# Reading an antibody interface with SdhE, substitution by substitution

SdhE is a small assembly factor that helps attach FAD to succinate dehydrogenase, and our target is a version from Alphaproteobacteria. The site is mostly helical, mixing alanines and leucines with charged side chains.

Target sequence: MTETGDTRLKRLRMRSMRRGTKEMDILLMRFSEARLAALSPAELDLYETLLEENDQDLYQWVTGQTPPPPHLADLIGQVRAVSAG

Starting antibody Fv: VH: QVQLVQSGAEVKKPGASVKVSCKAFGYTFTDHSMHWVRQAPGQGLEWVGWINTDSGETKYAQKFQGRVTMTRDTSISTAYMELSRLRSDDTAVYYCARHSTVRFRWYLDVWGQGTMVTVSS VL: DIQMTQSPSSVSASVGDRVTIACRASQDISDYLNWYQQRPGKAPQLLIYAADTLESGVPSRFSGSGSGTDFTLTINSLQPEDFATYYCQQSLLIEGTFGGGTKLEIK

Backbone model:
């Protein structure tokens, strides 16, 4: 069954808020509220793969403690831009 | 060839509503969101709002909240902007513009020709 | 909401000159900034996206620079067809606000 664009965005917003650490919940919630609407379908595919990463790695990448994998670098840059405000 | 073609000029009285159409050609309509931007005579560009052409989700600039409605008809690849309770300072050219992305950066790469809306008594 | 301030509001220059137009954001927008050109009586056209990347078909005399809050558009060796108004736009948020514009008069 093909997921509609509206259902997909709701699912991804939910997953952004339910990580397991309060810090990542806040960062990804802010990103999803500001940016998710701007992403193309292919960019949403990549965001979905980012949500599969563990929270410790995500936090280190977003805060700049370690460099992200190259294929996530642009997306992590967006998350940092929104959170650093 | 990618292009956006808008409906013709409108003359309205204060208090009326106007609905501007924007028909897309040469690309998959639901792959690109649509923005609406206006320009009062002699003035700069003003962002009005955005619609996700696939889901129908919208966001509007605060000054238009409650007076603007953006819709689309995917069967004819057409986006619409309706502005109600018109007043003289709504006189402007209204543009539709296509949302495109490269590596998570978006921009407006294709613009309609503009629709002049004149509000006068 | 993010406010965008352009300067100058207008500039007069001669063919062959180098012109620089400034754009400032009210908060850090990284490189999420676009430049548009609007010739008199025409719809705007994309010139530069991501602060410094030229859209296909845009002459190399145009360049963009900046990151964070301060951005510039530079036109090297100004040509008669560059007579236009230039707008910056932040693209960090979907609410893509524009600067007030800079009118470039050739003379």

Every structure and every verdict on binding here comes from a prediction, with nothing measured. Numbering runs sequentially along each chain, without an antibody numbering scheme.

In the starting model, the heavy chain's CDR-H3 loop meets target residues including A38, E43 and L75, while CDR-H2 reaches D6, R13 and A37. The light chain touches target A34, R35, A38 and Q78. Each mutant is built from and compared with the template, meaning the best design so far.

## 1. What comes of heavy-chain T to D at position 101 with F to S at position 104?

The result is a large predicted loss. In the template, heavy-chain T101 hydrogen bonds to target E43, and F104 nestles among target L39, E43, L46, D74, L75 and Q78. The mutant cannot be placed reliably. Aspartate may repel E43 and serine gives up the aromatic ring, but this pair cannot separate the two effects.

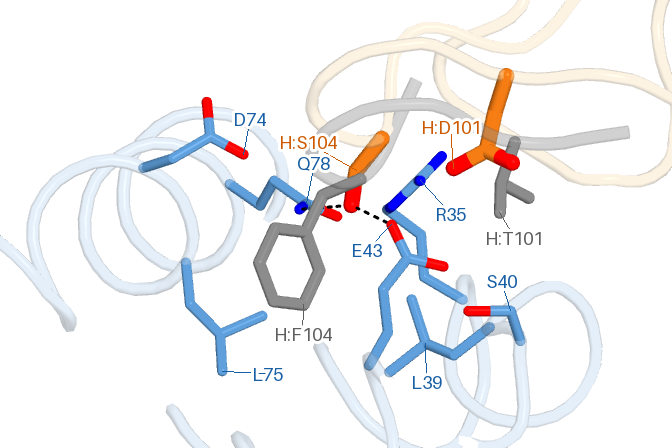
Heavy-chain T to D at position 101 and F to S at position 104 near target L39, E43 and L75, with old side chains gray, new ones orange and target residues blue. The close-ups each come from a single predicted structure, whose polar contacts are dashed; some don't hold up in repeat predictions, and the text doesn't count them.

## 2. Does heavy-chain R to K at position 103 matter?

Predicted binding hardly moves, so the template stays. The arginine only grazes target E43 and D74, and lysine does likewise while also brushing Q78. Both keep a positive charge near acidic residues, which may make them interchangeable.

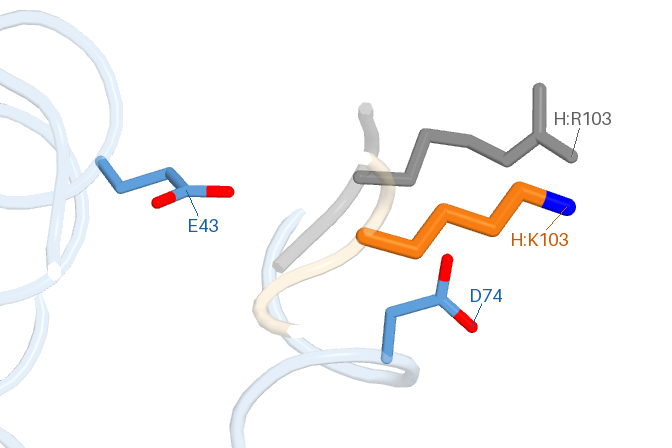
Heavy-chain R to K at position 103, beside target E43 and D74.

## 3. How does heavy-chain T to L at position 101 fare?

It scores about level with the template and is not kept. Leucine still rests against target E43 but cannot make threonine's hydrogen bond. Other contacts shift too: heavy-chain N52 gains a hydrogen bond to the backbone of target A37, while light-chain S91 and L92 lose theirs to target R35. The bond from position 101 seems dispensable, or else compensated.

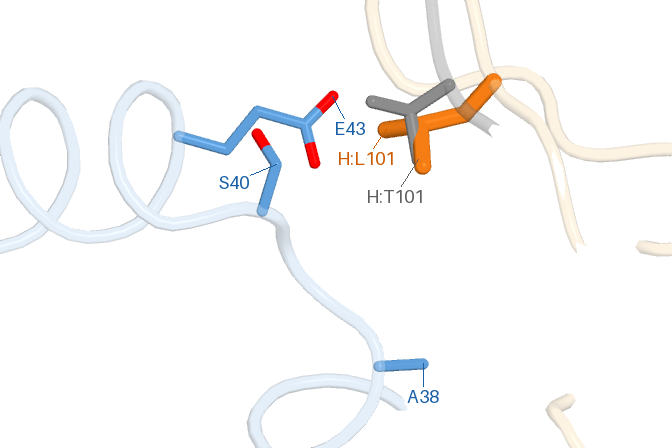
Heavy-chain T to L at position 101, with target A38, S40 and E43.

## 4. What about heavy-chain S to R at position 55 with light-chain L to F at position 92?

This mutant scores far below the template. Beforehand, heavy-chain S55 lies against target D6 and the backbone of light-chain L92 hydrogen bonds to target R35. Afterward, there is no dependable model of the complex. Both replacements are bulkier, so crowding at either position is plausible.

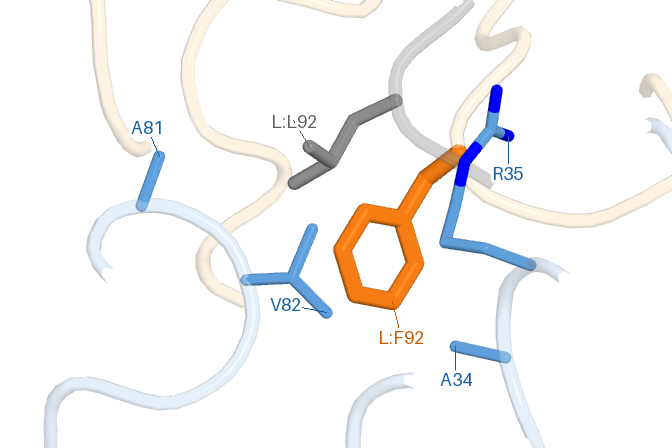
Light-chain L to F at position 92, among target A34, R35, A81 and V82.

## 5. What does heavy-chain D to N at position 54 do?

The prediction is essentially unchanged, and so is the template. Either side chain only skims target G5, suggesting that a negative charge counts for little at this edge of the interface.

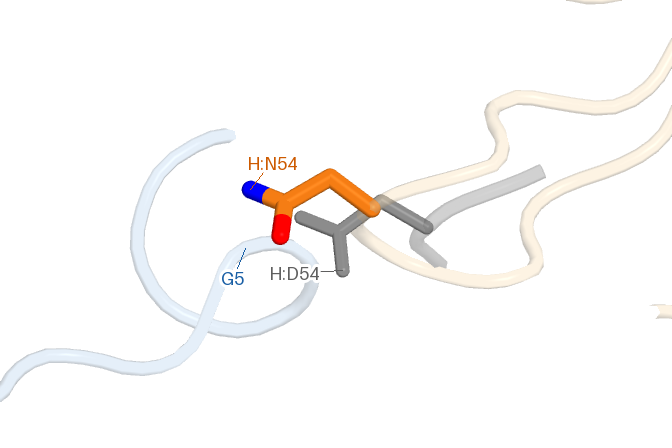
Heavy-chain D to N at position 54, next to target G5.

## 6. How do heavy-chain T to N at position 101 and F to R at position 104 combine?

Together they are predicted to impair binding severely. The original residues both contact target E43, and the phenylalanine also meets three target leucines. The mutant's placement is too uncertain to read. Arginine might seem a match for the nearby acids, but its charge probably sits poorly among leucines, and the asparagine may contribute as well.

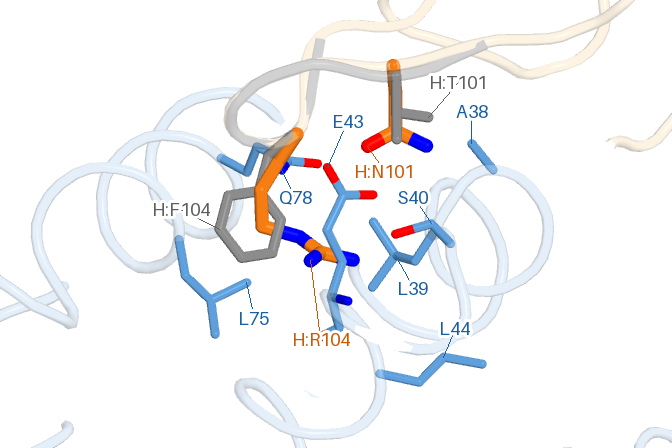
Heavy-chain T to N at position 101 and F to R at position 104, overlaid on the template's pose near target L39, E43, L75 and Q78.

## 7. What follows from heavy-chain R to N at position 105?

A predicted loss follows. The arginine makes only glancing contact with target D74, and the asparagine mutant has no trustworthy pose. So light a touch does not explain the result, though attraction between opposite charges can act without close packing.

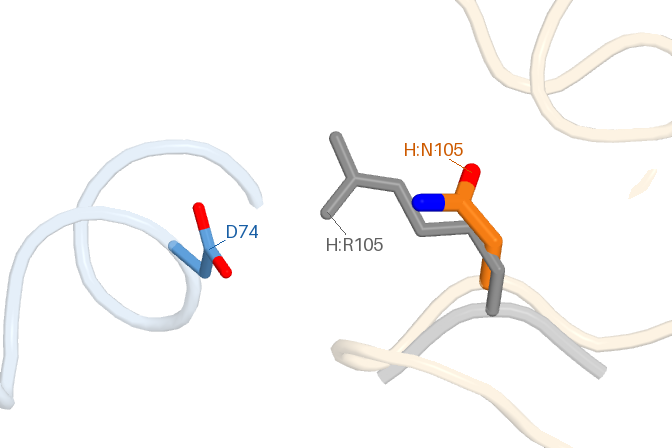
Heavy-chain R to N at position 105, near target D74.

## 8. How does the site respond to heavy-chain F to Y at position 104?

Predicted binding falls sharply. Tyrosine adds just a hydroxyl to the ring that lies against target L39, L46 and L75, yet the complex can no longer be modelled with confidence. The hydroxyl may lack room or a hydrogen-bonding partner among those leucines.

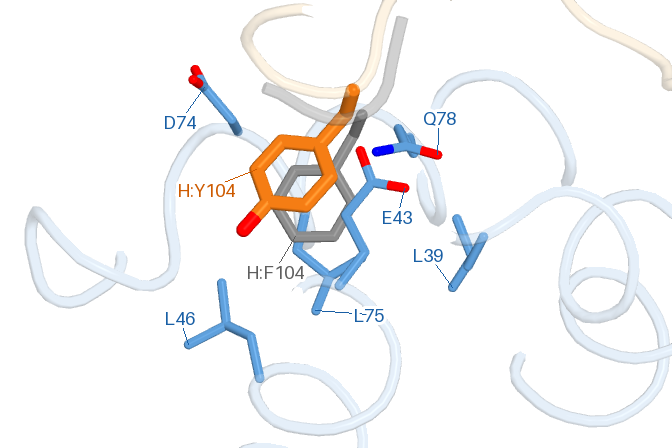
Heavy-chain F to Y at position 104, with target L39, E43, L46, D74, L75 and Q78.

## 9. What happens with heavy-chain F to H at position 104 and R to F at position 105?

The pair brings a heavy predicted loss and leaves no reliable pose. Histidine offers the target's leucines a smaller, more polar ring, while phenylalanine removes the positive charge near target D74. Either could be responsible, and an aromatic ring next door apparently cannot stand in for heavy-chain F104.

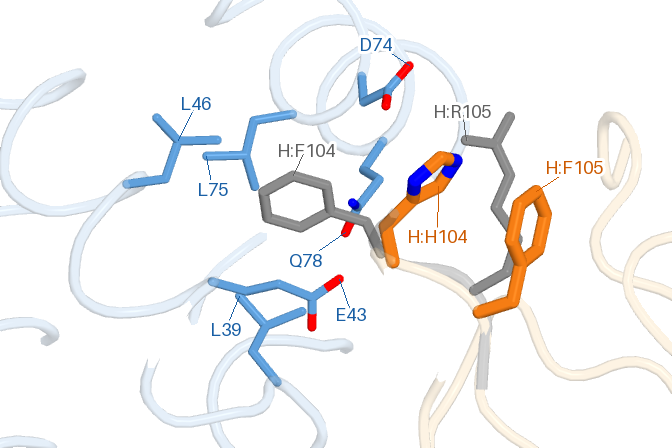
Heavy-chain F to H at position 104 and R to F at position 105, near target L39, L46, D74 and L75.

## 10. Does heavy-chain R to H at position 103 change the picture?

The mutant roughly ties with the template and is set aside. Faint contacts with target E43 and D74 give way to a backbone hydrogen bond with target Q78. With arginine, lysine and histidine all scoring alike, this position looks tolerant.

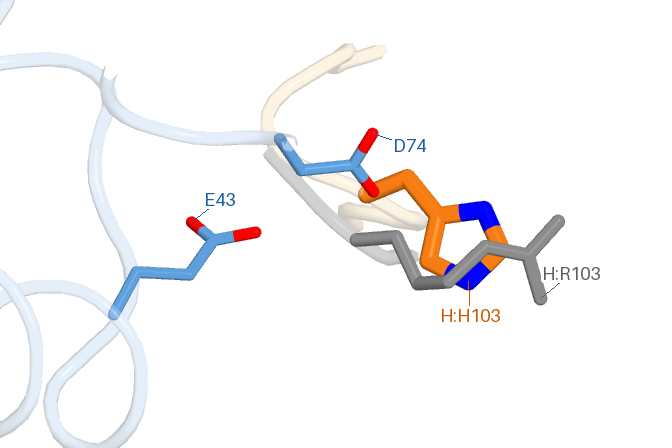
Heavy-chain R to H at position 103, beside target E43 and D74.

## 11. Where does light-chain L to E at position 92 land?

It scores far below the template. Light-chain L92 hydrogen bonds to target R35 through its backbone, and the mutant yields no credible pose. Glutamate could in principle pair with that arginine, but nonpolar target A81 and V82 are also close and may make poor neighbors for a charge.

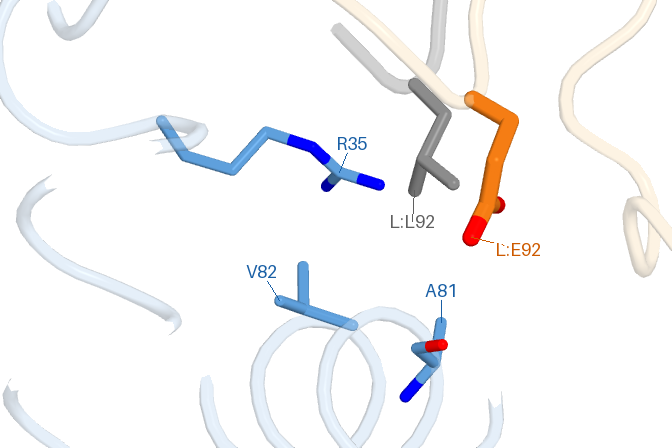
Light-chain L to E at position 92, with target R35, A81 and V82.

## 12. What does heavy-chain F to S at position 104 do alone?

It is predicted to impair binding greatly, and the pose is again uncertain. Serine is presumably too small and polar to replace the ring's contacts with target L39, L46 and L75. This substitution is enough for a loss like that of mutant 1, which leaves the effect of aspartate at heavy-chain position 101 unknown.

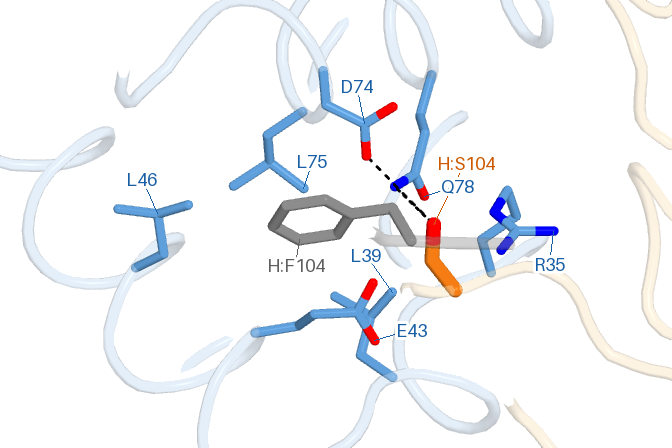
Heavy-chain F to S at position 104, among target residues including L39, E43, L46 and L75.

## 13. What is the effect of light-chain S to Q at position 91?

This is a predicted gain, and the mutant becomes the template. Serine's backbone hydrogen bond to target R35 fades to a light touch, so the local contact does not explain it. Elsewhere, heavy-chain W50 now meets target A38, heavy-chain W106 meets target R35, and heavy-chain N52 bonds to the backbone of target A37, although heavy-chain H99 loses its packing against A38. Glutamine may help indirectly, by changing how the loops settle.

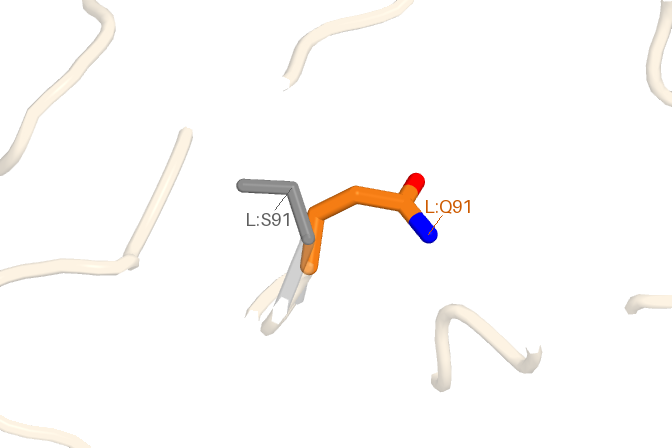
Light-chain S to Q at position 91, with no target residue near enough to draw.

## 14. How do heavy-chain T to P at position 53 and S to A at position 55 fare?

They are predicted to improve binding, and both join the template. Heavy-chain position 53 has no steady target contact before or after. At position 55, a serine that now only brushes target D6 and L9 becomes an alanine seated against G5 and D6. Proline may stiffen CDR-H2 and alanine may fit more snugly, but neither can be credited alone.

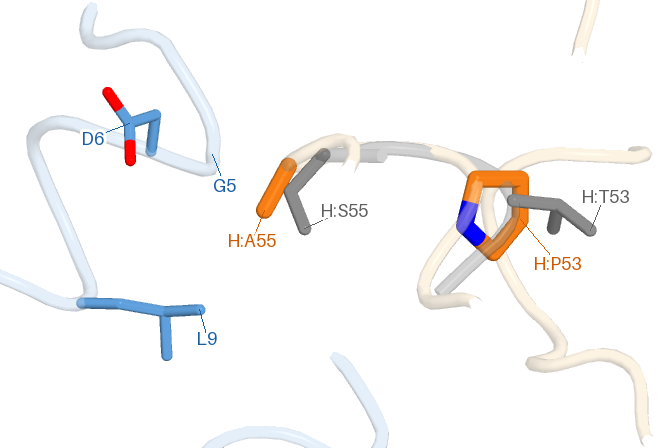
Heavy-chain T to P at position 53 and S to A at position 55, near target G5, D6 and L9.

## 15. What about heavy-chain D to N at position 54 with T to S at position 101?

The mutant scores above the template and replaces it. Heavy-chain N54 lightly touches target P41 as well as G5, while S101 keeps the hydrogen bond to target E43 without threonine's packing. Heavy-chain A55 loses its packing against target D6, and hydrogen bonds from heavy-chain H99 to target A38 and from the F104 backbone to target E43 disappear. These contacts do not account for the predicted gain. The asparagine was neutral alone, but on an earlier template, so the credit stays with the pair.

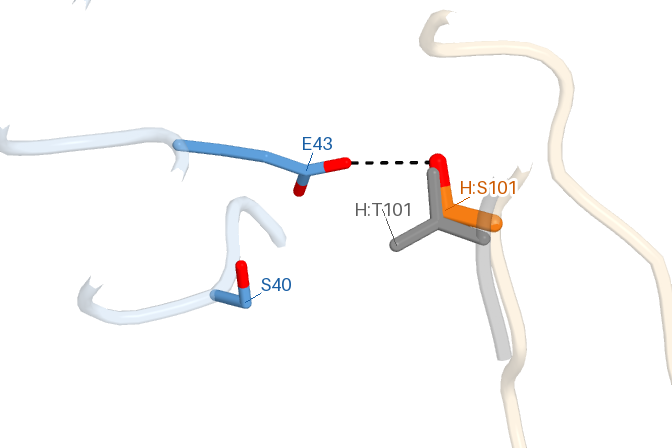
Heavy-chain T to S at position 101, beside target S40 and E43.

## 16. What comes of heavy-chain N to W at position 52 with A to N at position 55?

A large predicted loss results. Tryptophan leans on target L9 and A37 but gives up the hydrogen bond to A37's backbone. The new asparagine loses alanine's fit against target G5 and only grazes D6 and L9. Heavy-chain W50, F104 and W106 each shed a packing contact, though two hydrogen bonds appear elsewhere. Added bulk in CDR-H2 may shift the antibody's seating.

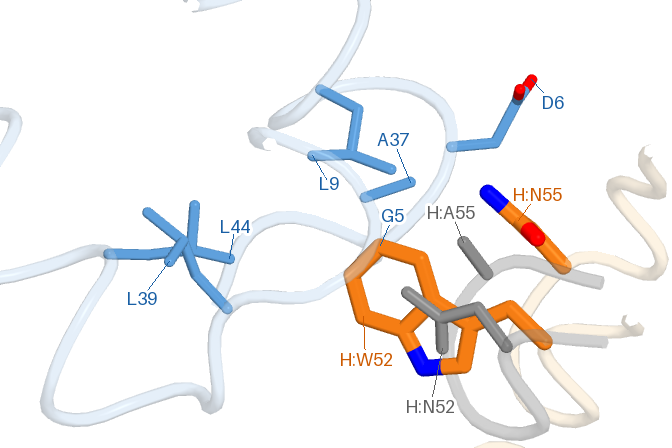
Heavy-chain N to W at position 52 and A to N at position 55, near target G5, D6, L9 and A37.

## 17. How does heavy-chain F to Y at position 104 pair with light-chain L to Y at position 93?

The combination scores below the template. Light-chain Y93 rests on target A34 as leucine did. Heavy-chain Y104 keeps most of the ring's contacts but loses target L46, and light-chain Q91 loses a backbone hydrogen bond to target R35 that the template has regained. A poorly accommodated hydroxyl would agree with mutant 8, although the light-chain substitution may also matter.

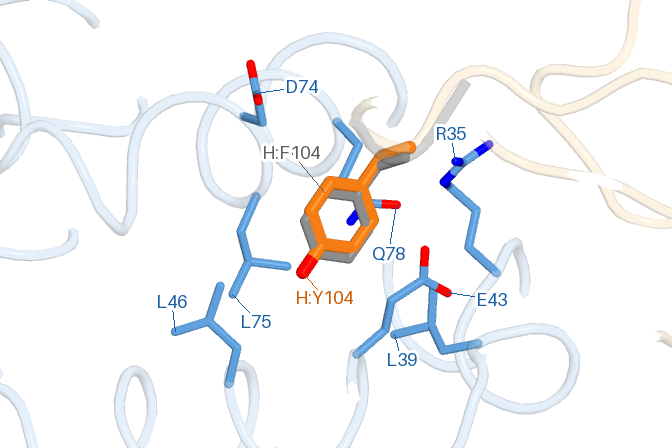
Heavy-chain F to Y at position 104, among target residues including R35, L39, L46 and L75.

## 18. What happens with heavy-chain F to E at position 104 and W to F at position 106?

Predicted binding drops steeply. Glutamate loses the ring's packing with target L46 and D74 and puts a negative charge close to target E43 and D74. Heavy-chain F106 keeps tryptophan's contacts with target R35 and A38 and adds L39. Charge repulsion is a likely cause, but the smaller ring at position 106 is not tested separately.

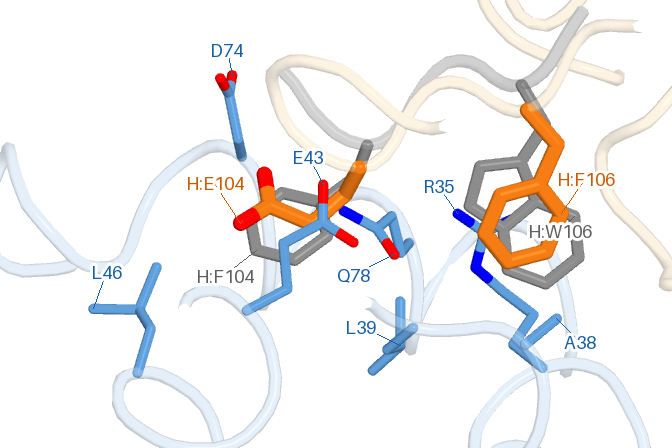
Heavy-chain F to E at position 104 and W to F at position 106, near target R35, A38, E43 and D74.

## What does SdhE want from a binder?

The best design is mutant 15, which scores far above the start and has a confidently predicted interface. It carries light-chain S to Q at position 91, plus heavy-chain T to P at position 53, D to N at position 54, S to A at position 55 and T to S at position 101.

Final sequence: VH: QVQLVQSGAEVKKPGASVKVSCKAFGYTFTDHSMHWVRQAPGQGLEWVGWINPNAGETKYAQKFQGRVTMTRDTSISTAYMELSRLRSDDTAVYYCARHSSVRFRWYLDVWGQGTMVTVSS VL: DIQMTQSPSSVSASVGDRVTIACRASQDISDYLNWYQQRPGKAPQLLIYAADTLESGVPSRFSGSGSGTDFTLTINSLQPEDFATYYCQQQLLIEGTFGGGTKLEIK

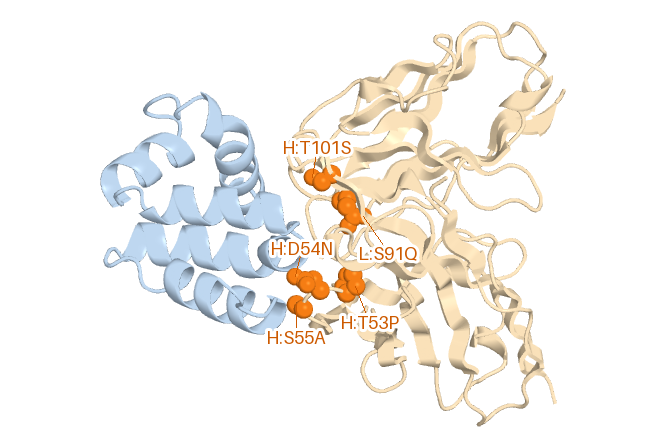
The whole final complex, with the target pale blue, the antibody pale orange and side chains that differ from the start as orange spheres.

Above all, the predictions favor phenylalanine at heavy-chain position 104, against target L39, L46 and L75. Every mutant that replaces it scores lower, even with tyrosine. They also favor arginine at heavy-chain position 105, which forms a salt bridge with target D74 in the final model. Heavy-chain position 103 is more forgiving, and position 101 accepts threonine, leucine or serine.

Around that center, heavy-chain W50 and W106 cover target R35, A37 and A38 between them, and heavy-chain E57 pairs with target R13, though none is tested alone. The favored CDR-H2 has N52 bonding to the target backbone, proline at position 53 and a small residue at position 55. On the light chain, the predictions prefer glutamine at position 91 and leucine at position 92. Both backbones bond to target R35, and the leucine lies against target A81 and V82.

The changes to avoid, by these predictions, are small, polar or charged replacements for heavy-chain F104, asparagine in place of heavy-chain R105, glutamate at light-chain position 92, and added bulk at heavy-chain positions 52 and 55 together.